A surface formed by a helix and neighboring strands poses a mixed chemical problem: nonpolar side chains lie among amides, hydroxyls and carboxylates, and a binder that covers them must compensate for the water it strips from the polar groups. Such was the site on the iron donor protein CyaY from a Rickettsiales bacterium, and the binder was a nanobody (VHH).

Target sequence: MSSNFLDLANKTLNEIVILLSEFDDEKFEIDFIDNNLNIEFDNGKLFIISIHEPTSQLWLSSPISGAHHFHQVLKDDLSSWQSTRNKEINLFNIIKTEIKKEINEP

Starting nanobody: QVQLVQSGGGLVQAGGSLRLSCAASVRITHLYSIGWYRQAPGKQRELVADITNYGSTNYADSGKGRFTISRDNAKNTVYLQMNRLKPEDTAVYYCHAAYLVQPGEGAWGQGTQVTVSS

In silico complex, binder last:
Amino acid sequence: MSSNFLDLANKTLNEIVILLSEFDDEKFEIDFIDNNLNIEFDNGKLFIISIHEPTSQLWLSSPISGAHHFHQVLKDDLSSWQSTRNKEINLFNIIKTEIKKEINEP
Amino acid sequence: QVQLVQSGGGLVQAGGSLRLSCAASVRITHLYSIGWYRQAPGKQRELVADITNYGSTNYADSGKGRFTISRDNAKNTVYLQMNRLKPEDTAVYYCHAAYLVQPGEGAWGQGTQVTVSS
């Protein structure tokens, strides 16, 4: 296991930023302020992914599915962020699915 | 993994001009900053110019007044216009992008040689 949660969390958020760049749709903007990755759509809907250091978790606030808390289940696997409440919910998958839904995939 | 592809270097006489281009595989507004460093033989790599995601520009003293950085967000491309080139500008020029979340990390282009003859 990596001993540096913050390093892994930051790398994970950068991978999400890279993922978001794959969408050609100009319907959202992103920024990173105070450990929050903010994804704001033109219609005012806002996704927030927060680094929560006290629990070593990434937190998602989704305008579609609500609040989710993720913990890393596999060492050195950036894709292993799993919801603490539902093992079937993976961070990358839910972001990809919900961003596509918000864009209304052509 | 951000990819940076450079073009535009070469040989030019002193007093001449060159324009460097750097195309990113991601939207440059999704980076913290993007710009150029250069490295002459036997010297450390040094900043030349960069531009932030909000459009603020920063120039090293050595090129200030002669070099202009600009961007085209629609093409994911940043440009360095170098005017009134001097032999001292001879170096390998590297495009560099700082990541949005962790700006101390980033990606480098392949490098392009700029040679200024007297």

All structures and binding outcomes were computed predictions, and none was measured. Residues were numbered sequentially along each chain, without an antibody numbering scheme. Each candidate was made by substitution in the template, the best nanobody up to that point.

The first candidate carried V26H and R27N in CDR1. V26 had rested against target S21, while R27 had hydrogen-bonded through its backbone to S21 and also bonded to the backbone of target F23 and D25. With these substitutions, the binder was expected to bind less tightly. No reliable bound structure emerged, so the loss could not be traced to either position.

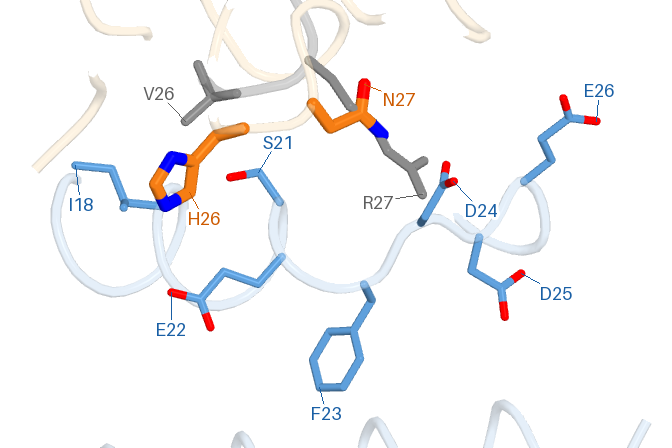
V26H and R27N are shown near target S21, F23 and D25, with old side chains gray, new ones orange and target residues blue. Each close-up shows one of several predicted models, with close polar atoms joined by dashes; some don't hold up in repeat predictions, and the text doesn't count them.

The next candidate combined H30W in CDR1 with V101L and Q102W in CDR3. H30 had touched target V17 and I30 and hydrogen-bonded to S21. V101 had sat among target N10, L13, N14 and F32, and Q102 had met target N10 and bonded to D7. For this binder, the combination was predicted to hinder binding severely. The nanobody could not be placed with confidence, perhaps because three enlarged side chains crowded the interface.

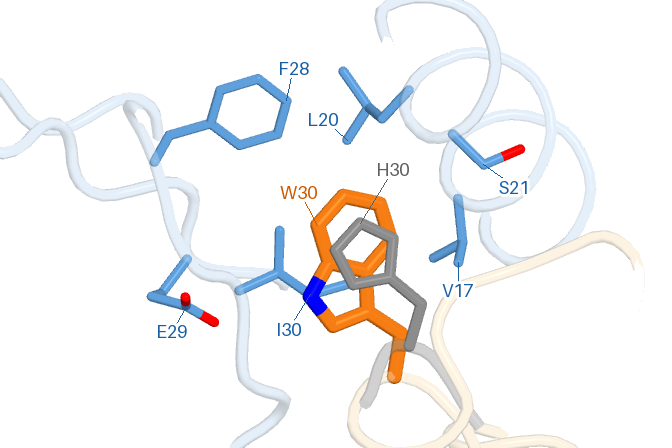
H30W is shown with target V17, L20, S21, F28 and I30.

The V26I and R27L variant was built from the same template, replacing the valine beside target S21 and the arginine bonded to target S21, F23 and D25. It was modelled as neither appreciably stronger nor weaker. I26 reached target I18 as well as S21, while L27 kept the backbone bond to S21 and lay against S21 and D25. Added packing may have offset the loss of arginine's other bonds and of the bond from binder Q102 to target D7. The template stood.

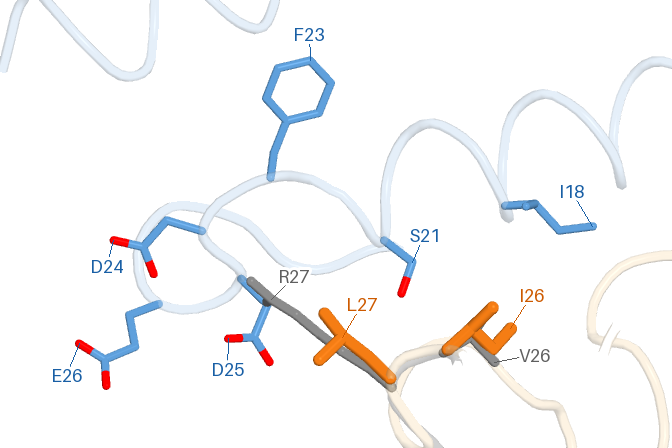
V26I and R27L appear beside target I18, S21 and D25.

Y99F and Q102Y altered CDR3, where Y99 had leaned on target N14 and Q102 had engaged target D7 and N10. With this pair, the binder was expected to bind less tightly. F99 and Y102 still touched N14 and N10, respectively, but the D7 bond disappeared, as did the bond from binder R27 to the target D25 backbone. The likely cost was giving up hydrogen bonds without gaining new contacts.

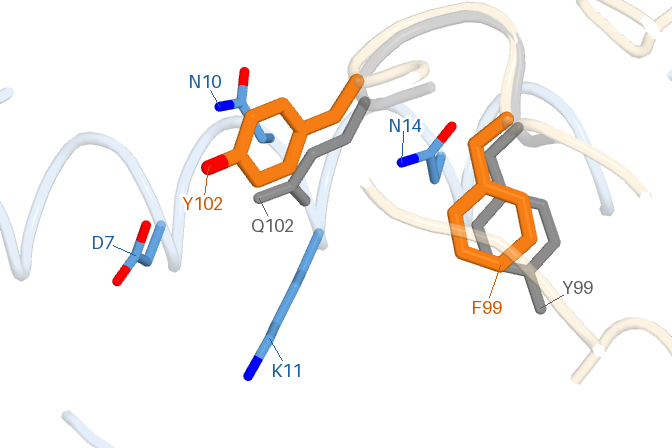
Y99F and Q102Y are drawn with target D7, N10 and N14.

Another candidate paired V26I, beside target S21, with H30F, replacing the histidine that had touched target V17 and I30 and bonded to S21. The pair was predicted to help binding. I26 again reached target I18, and F30 contacted target V17, L20, S21, F28 and I30. Burying a phenyl ring between helix and strand plausibly outweighed losing the histidine's bond and that from binder Q102 to target D7, although neither substitution was tested alone. Both entered the template.

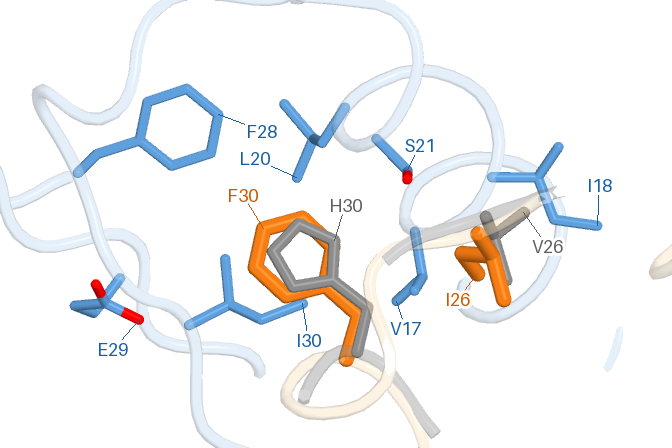
V26I and H30F are shown against target V17, I18, L20, S21, F28 and I30.

The F30D and Y99E variant put carboxylates in place of the ring on that largely nonpolar patch and the ring on target N14. It was computed to be much the weaker binder and had no dependable bound arrangement. Burying charge is costly, and the target's acidic residues may have added repulsion.

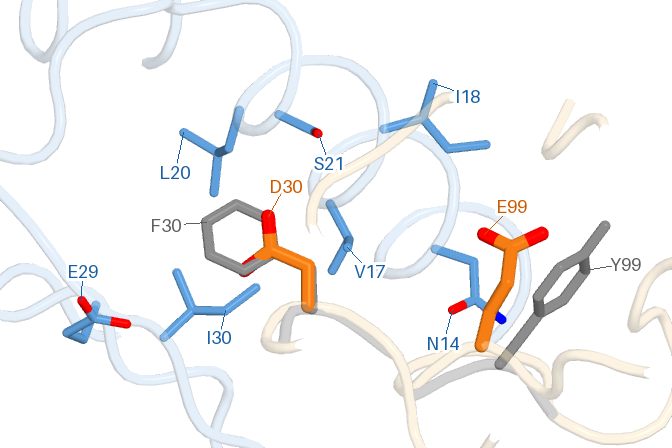
F30D and Y99E are laid onto the template's pose near target N14, V17, L20 and I30.

Y99N and Q102K replaced the residues lying against target N14 and N10, respectively. With these substitutions, the binder was expected to bind far less tightly. Its position on the target was uncertain. A short amide may have covered N14 poorly, though the new lysine could also have contributed.

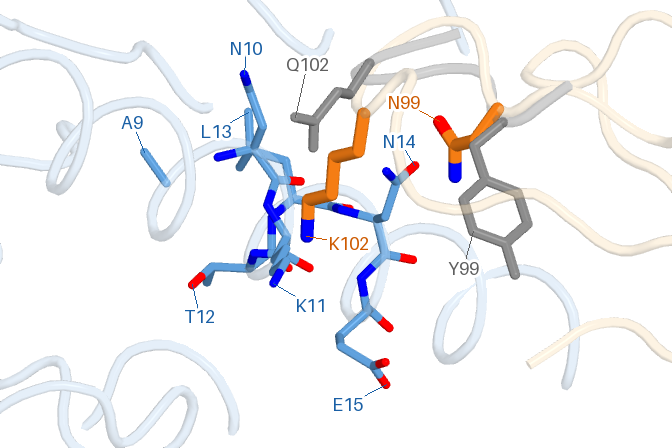
Y99N and Q102K are overlaid on the template's pose beside target N10, K11 and N14.

R27K and Y99K placed lysine where the binder backbone had bonded to target S21 and where tyrosine had covered target N14. For this binder, the pair was predicted to hinder binding greatly, and no trustworthy complex was obtained. R27K preserved a charge whereas Y99K introduced one, making the latter the likelier cause.

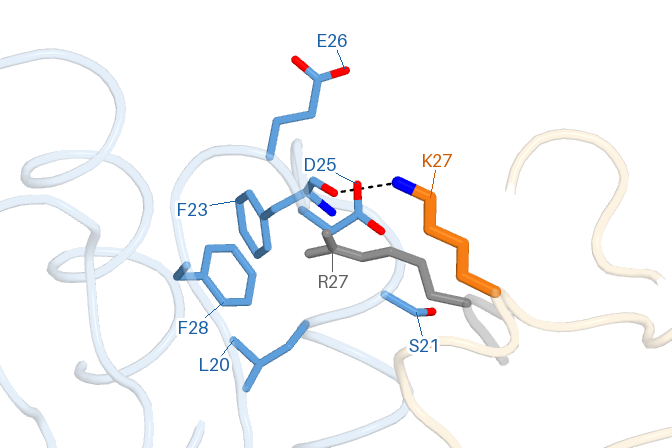
R27K is shown near target S21, F23 and D25.

A variant with N53S and Y54G in CDR2 and G104S in CDR3 changed residues that had made no lasting contact with the target. It was modelled as the stronger binder. The new residues made no consistent contact in this candidate either, so contacts did not explain the gain, though altered loop conformation was a possibility. All three substitutions joined the template.

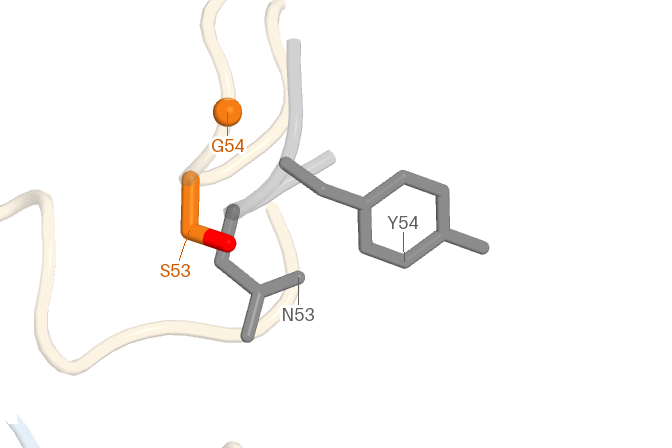
N53S and Y54G are shown with no target residue close enough to draw.

R27L was then combined with L100P. R27 had bonded to target S21 and F23, and L100 had rested on the target strand residues I30 and F32. With this pair, the binder was expected to bind far less tightly, and its placement was unresolved. Since R27L had been tolerated earlier, suspicion fell on proline, which restricts the backbone and lacks leucine's reach.

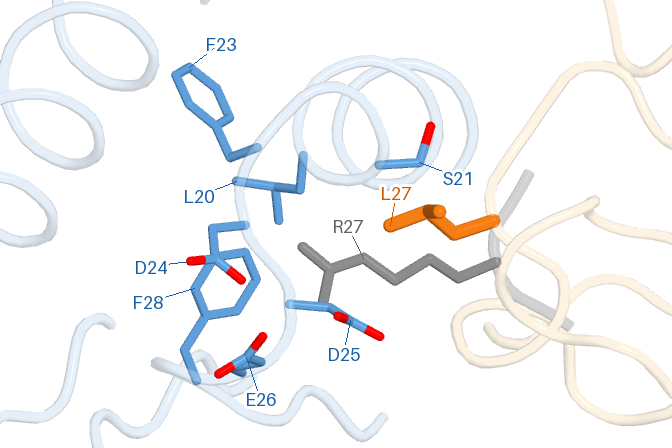
R27L appears with target S21, F23 and D25.

R27Y and L100M changed the same positions, one facing target S21 and F23 and the other target I30 and F32. This pair was predicted to be roughly binding-neutral and was not carried forward. Y27 kept the bonds to S21 and F23 and touched target D25, while M100 lay along target I30, D31 and F32. Flexible, nonpolar methionine apparently could stand in for leucine.

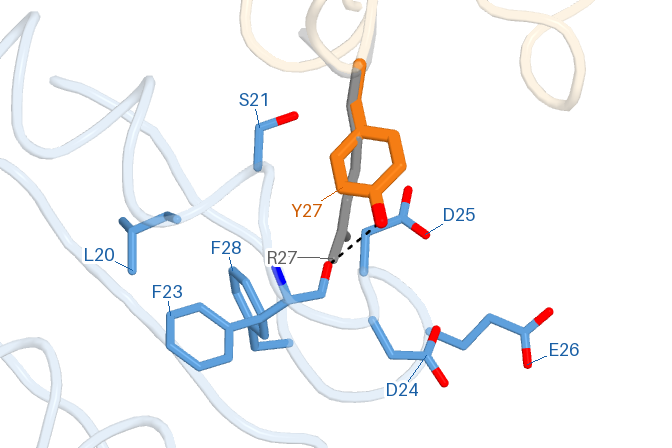
R27Y is drawn beside target S21, F23 and D25.

The F30E and V101I variant altered the ring between the target's helix and strand, and the valine nestled among target N10, L13, N14 and F32. It was computed to be the weaker binder by a wide margin, with no credible docking geometry. A carboxylate on the nonpolar patch was a probable cause, but isoleucine's extra carbon might also have fitted poorly.

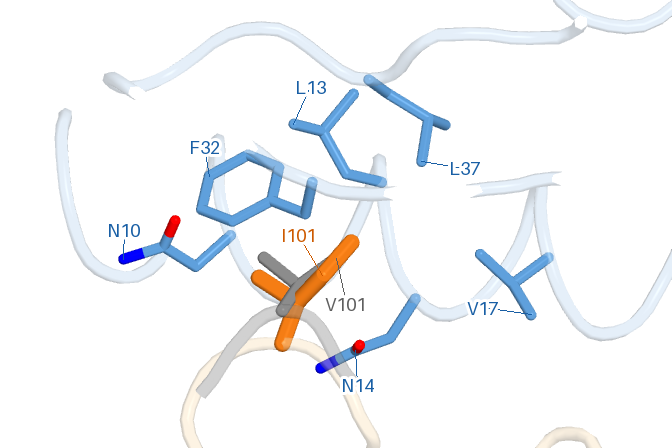
V101I is shown among target N10, L13, N14, V17, F32 and L37.

R27Y, F30V and Y99K together replaced the arginine at target S21 and F23, the ring spanning target V17 and F28, and the tyrosine on target N14. With these, the binder was expected to bind much less tightly. New contacts could not be assigned. R27Y had been tolerated before, which suggested that valine's short reach, the charge at position 99, or both were responsible.

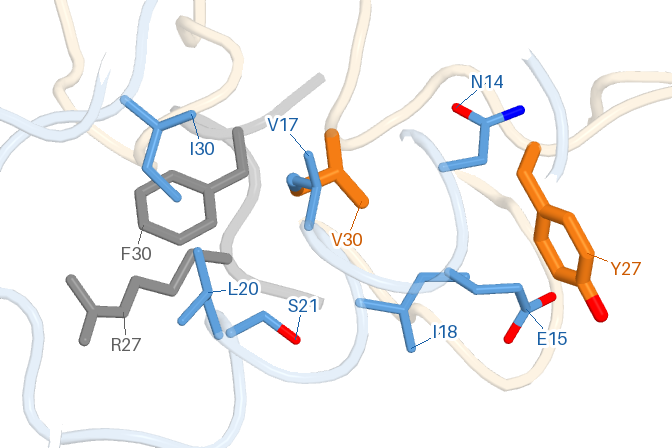
F30V and R27Y appear near target V17, L20, S21 and I30.

R27K and Y99L again replaced the arginine bonded to target S21 and F23 and the tyrosine on target N14. For this binder, the pair was predicted to leave binding about unchanged, and the template was retained. K27 preserved arginine's contacts, and L99 still covered N14. The contrast with R27K and Y99K, although on an earlier template, suggested that position 99 needed uncharged bulk but not necessarily a ring.

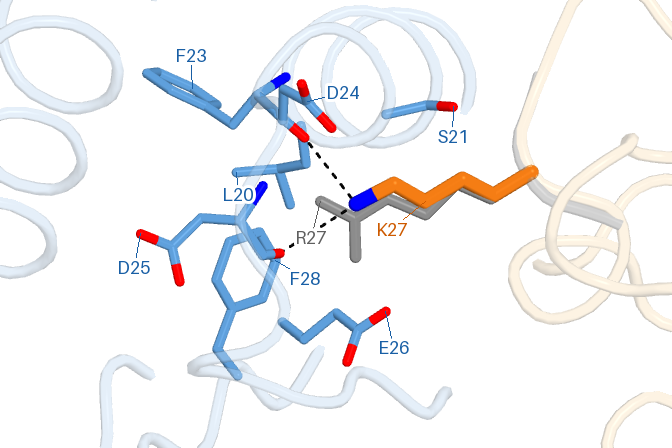
R27K is drawn with target L20, S21, F23 and D25.

The I26Y and L100P variant changed the isoleucine against target I18 and S21 and the leucine against target I30 and F32. It was modelled as a far weaker binder, without a well-defined complex. This second loss with L100P strengthened the case against proline, although tyrosine might also have been too large for position 26.

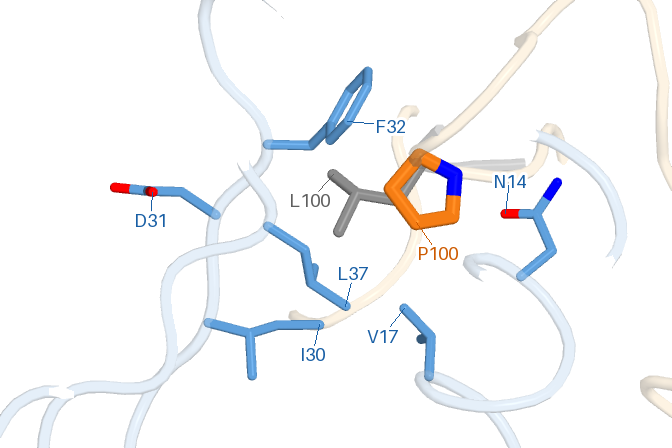
L100P is shown near target V17, I30, D31 and F32.

R27I, L100Y and V101Q came next. R27 had bonded to target S21 and F23, L100 had covered target I30 and F32, and V101 had sat by target L13 and F32, its backbone bonded to N14. With these substitutions, the binder was expected to bind far less tightly. No binding mode was clear. An amide in valine's partly nonpolar niche and a bulky ring next to it were both plausible causes.

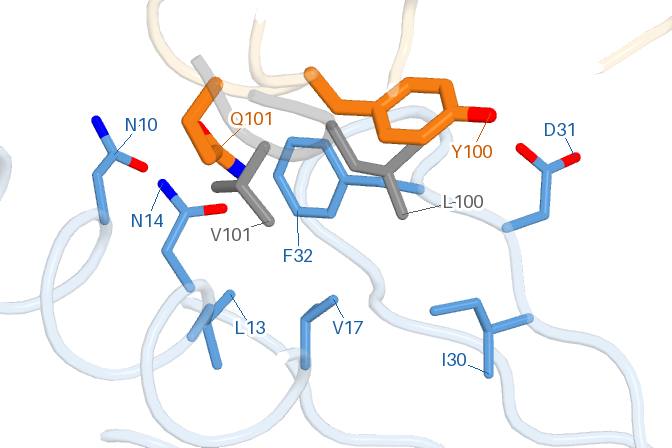
L100Y and V101Q are laid onto the template's pose by target L13, N14, I30 and F32.

A98Q and Y99L replaced an alanine with no persistent target contact and the tyrosine on target N14. The pair was predicted to help binding. Q98 made no stable contact, and L99 stayed on N14. Nearby, binder L100 gained target V17, and the backbone of binder P103 bonded to target N10 as Q102 lost touch with it. A small shift of CDR3 may have been responsible. Y99L had been neutral alongside R27K, hinting at a role for A98Q without isolating it. Both substitutions entered the template.

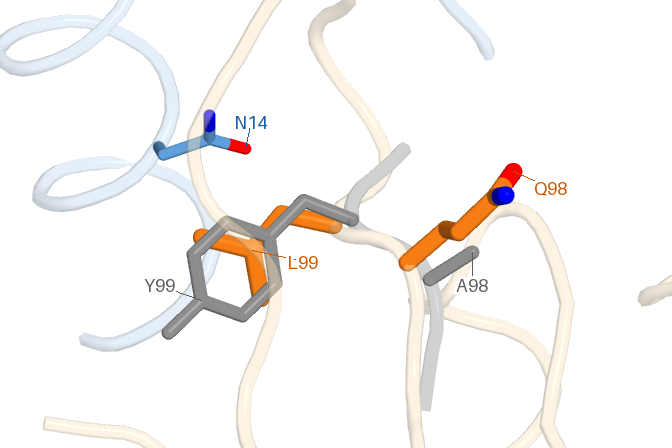
A98Q and Y99L are shown with target N14.

The T29S, F30M and L100F variant was built from this template. T29 had only grazed target D25, F30 had contacted target V17, L20, S21, D25, F28 and I30, and L100 had touched target V17, I30 and D31. The variant was computed to be much the weaker binder. S29 gained a hydrogen bond to D25, but M30 lost V17 and F100 retained only I30. The backbone bonds from binder R27 to target S21 and from binder P103 to target N10 also vanished, suggesting that both loops were seated less well.

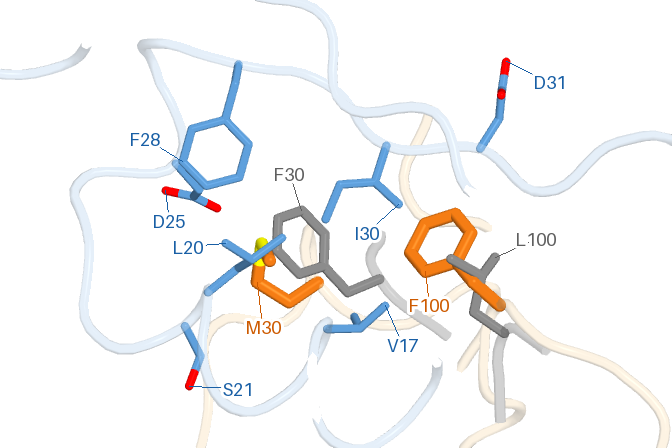
F30M and L100F appear with target V17, L20, F28, I30 and D31.

The best design overall therefore carried V26I, H30F, N53S, Y54G, A98Q, Y99L and G104S. Its interface was modelled with confidence, and it was predicted to bind far better than the starting nanobody.

Final sequence: QVQLVQSGGGLVQAGGSLRLSCAASIRITFLYSIGWYRQAPGKQRELVADITSGGSTNYADSGKGRFTISRDNAKNTVYLQMNRLKPEDTAVYYCHAQLLVQPSEGAWGQGTQVTVSS

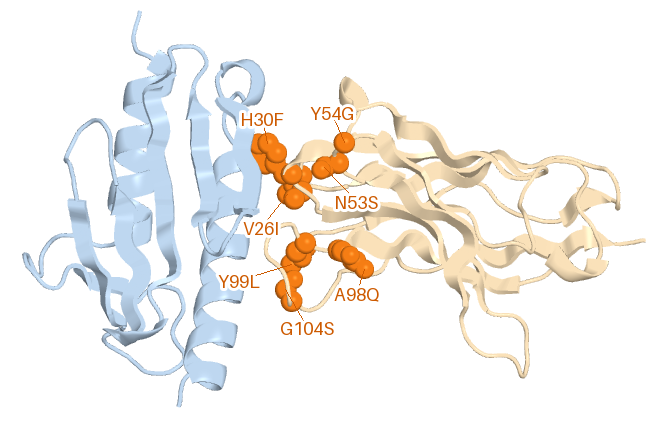
The final complex is shown with the target pale blue, the binder pale orange and side chains that differ from the start as orange spheres.

Taken together, the predictions favored nonpolar side chains of closely matched size in CDR1 and CDR3, bordered by hydrogen bonds. In CDR1, isoleucine at position 26 covered target I18 and S21, and phenylalanine at 30 spanned the patch formed by target V17, L20, F28 and I30. Position 27 accepted arginine, lysine, leucine or tyrosine in candidates that kept its backbone bond to target S21, and in the final model arginine also formed a salt bridge with target D25. Framework residue V2 added packing on target I18.

In CDR3, the predictions favored leucine or tyrosine at 99 against target N14, leucine or methionine at 100 along the target strand, and valine at 101 beside target L13 and F32. The backbones of binder V101 and P103 bonded to target N14 and N10, respectively, and binder S104 also bonded to N14 in the final model. Binder S53, G54 and Q98 accompanied predicted gains without direct contacts to explain them.

The predictions disfavored candidates with acidic residues, tryptophan, valine or methionine at 30, charged or short polar residues at 99, proline or aromatic rings at 100, or any of the tested replacements for V101. Because these substitutions always came with others, each warning remained an inference from combinations.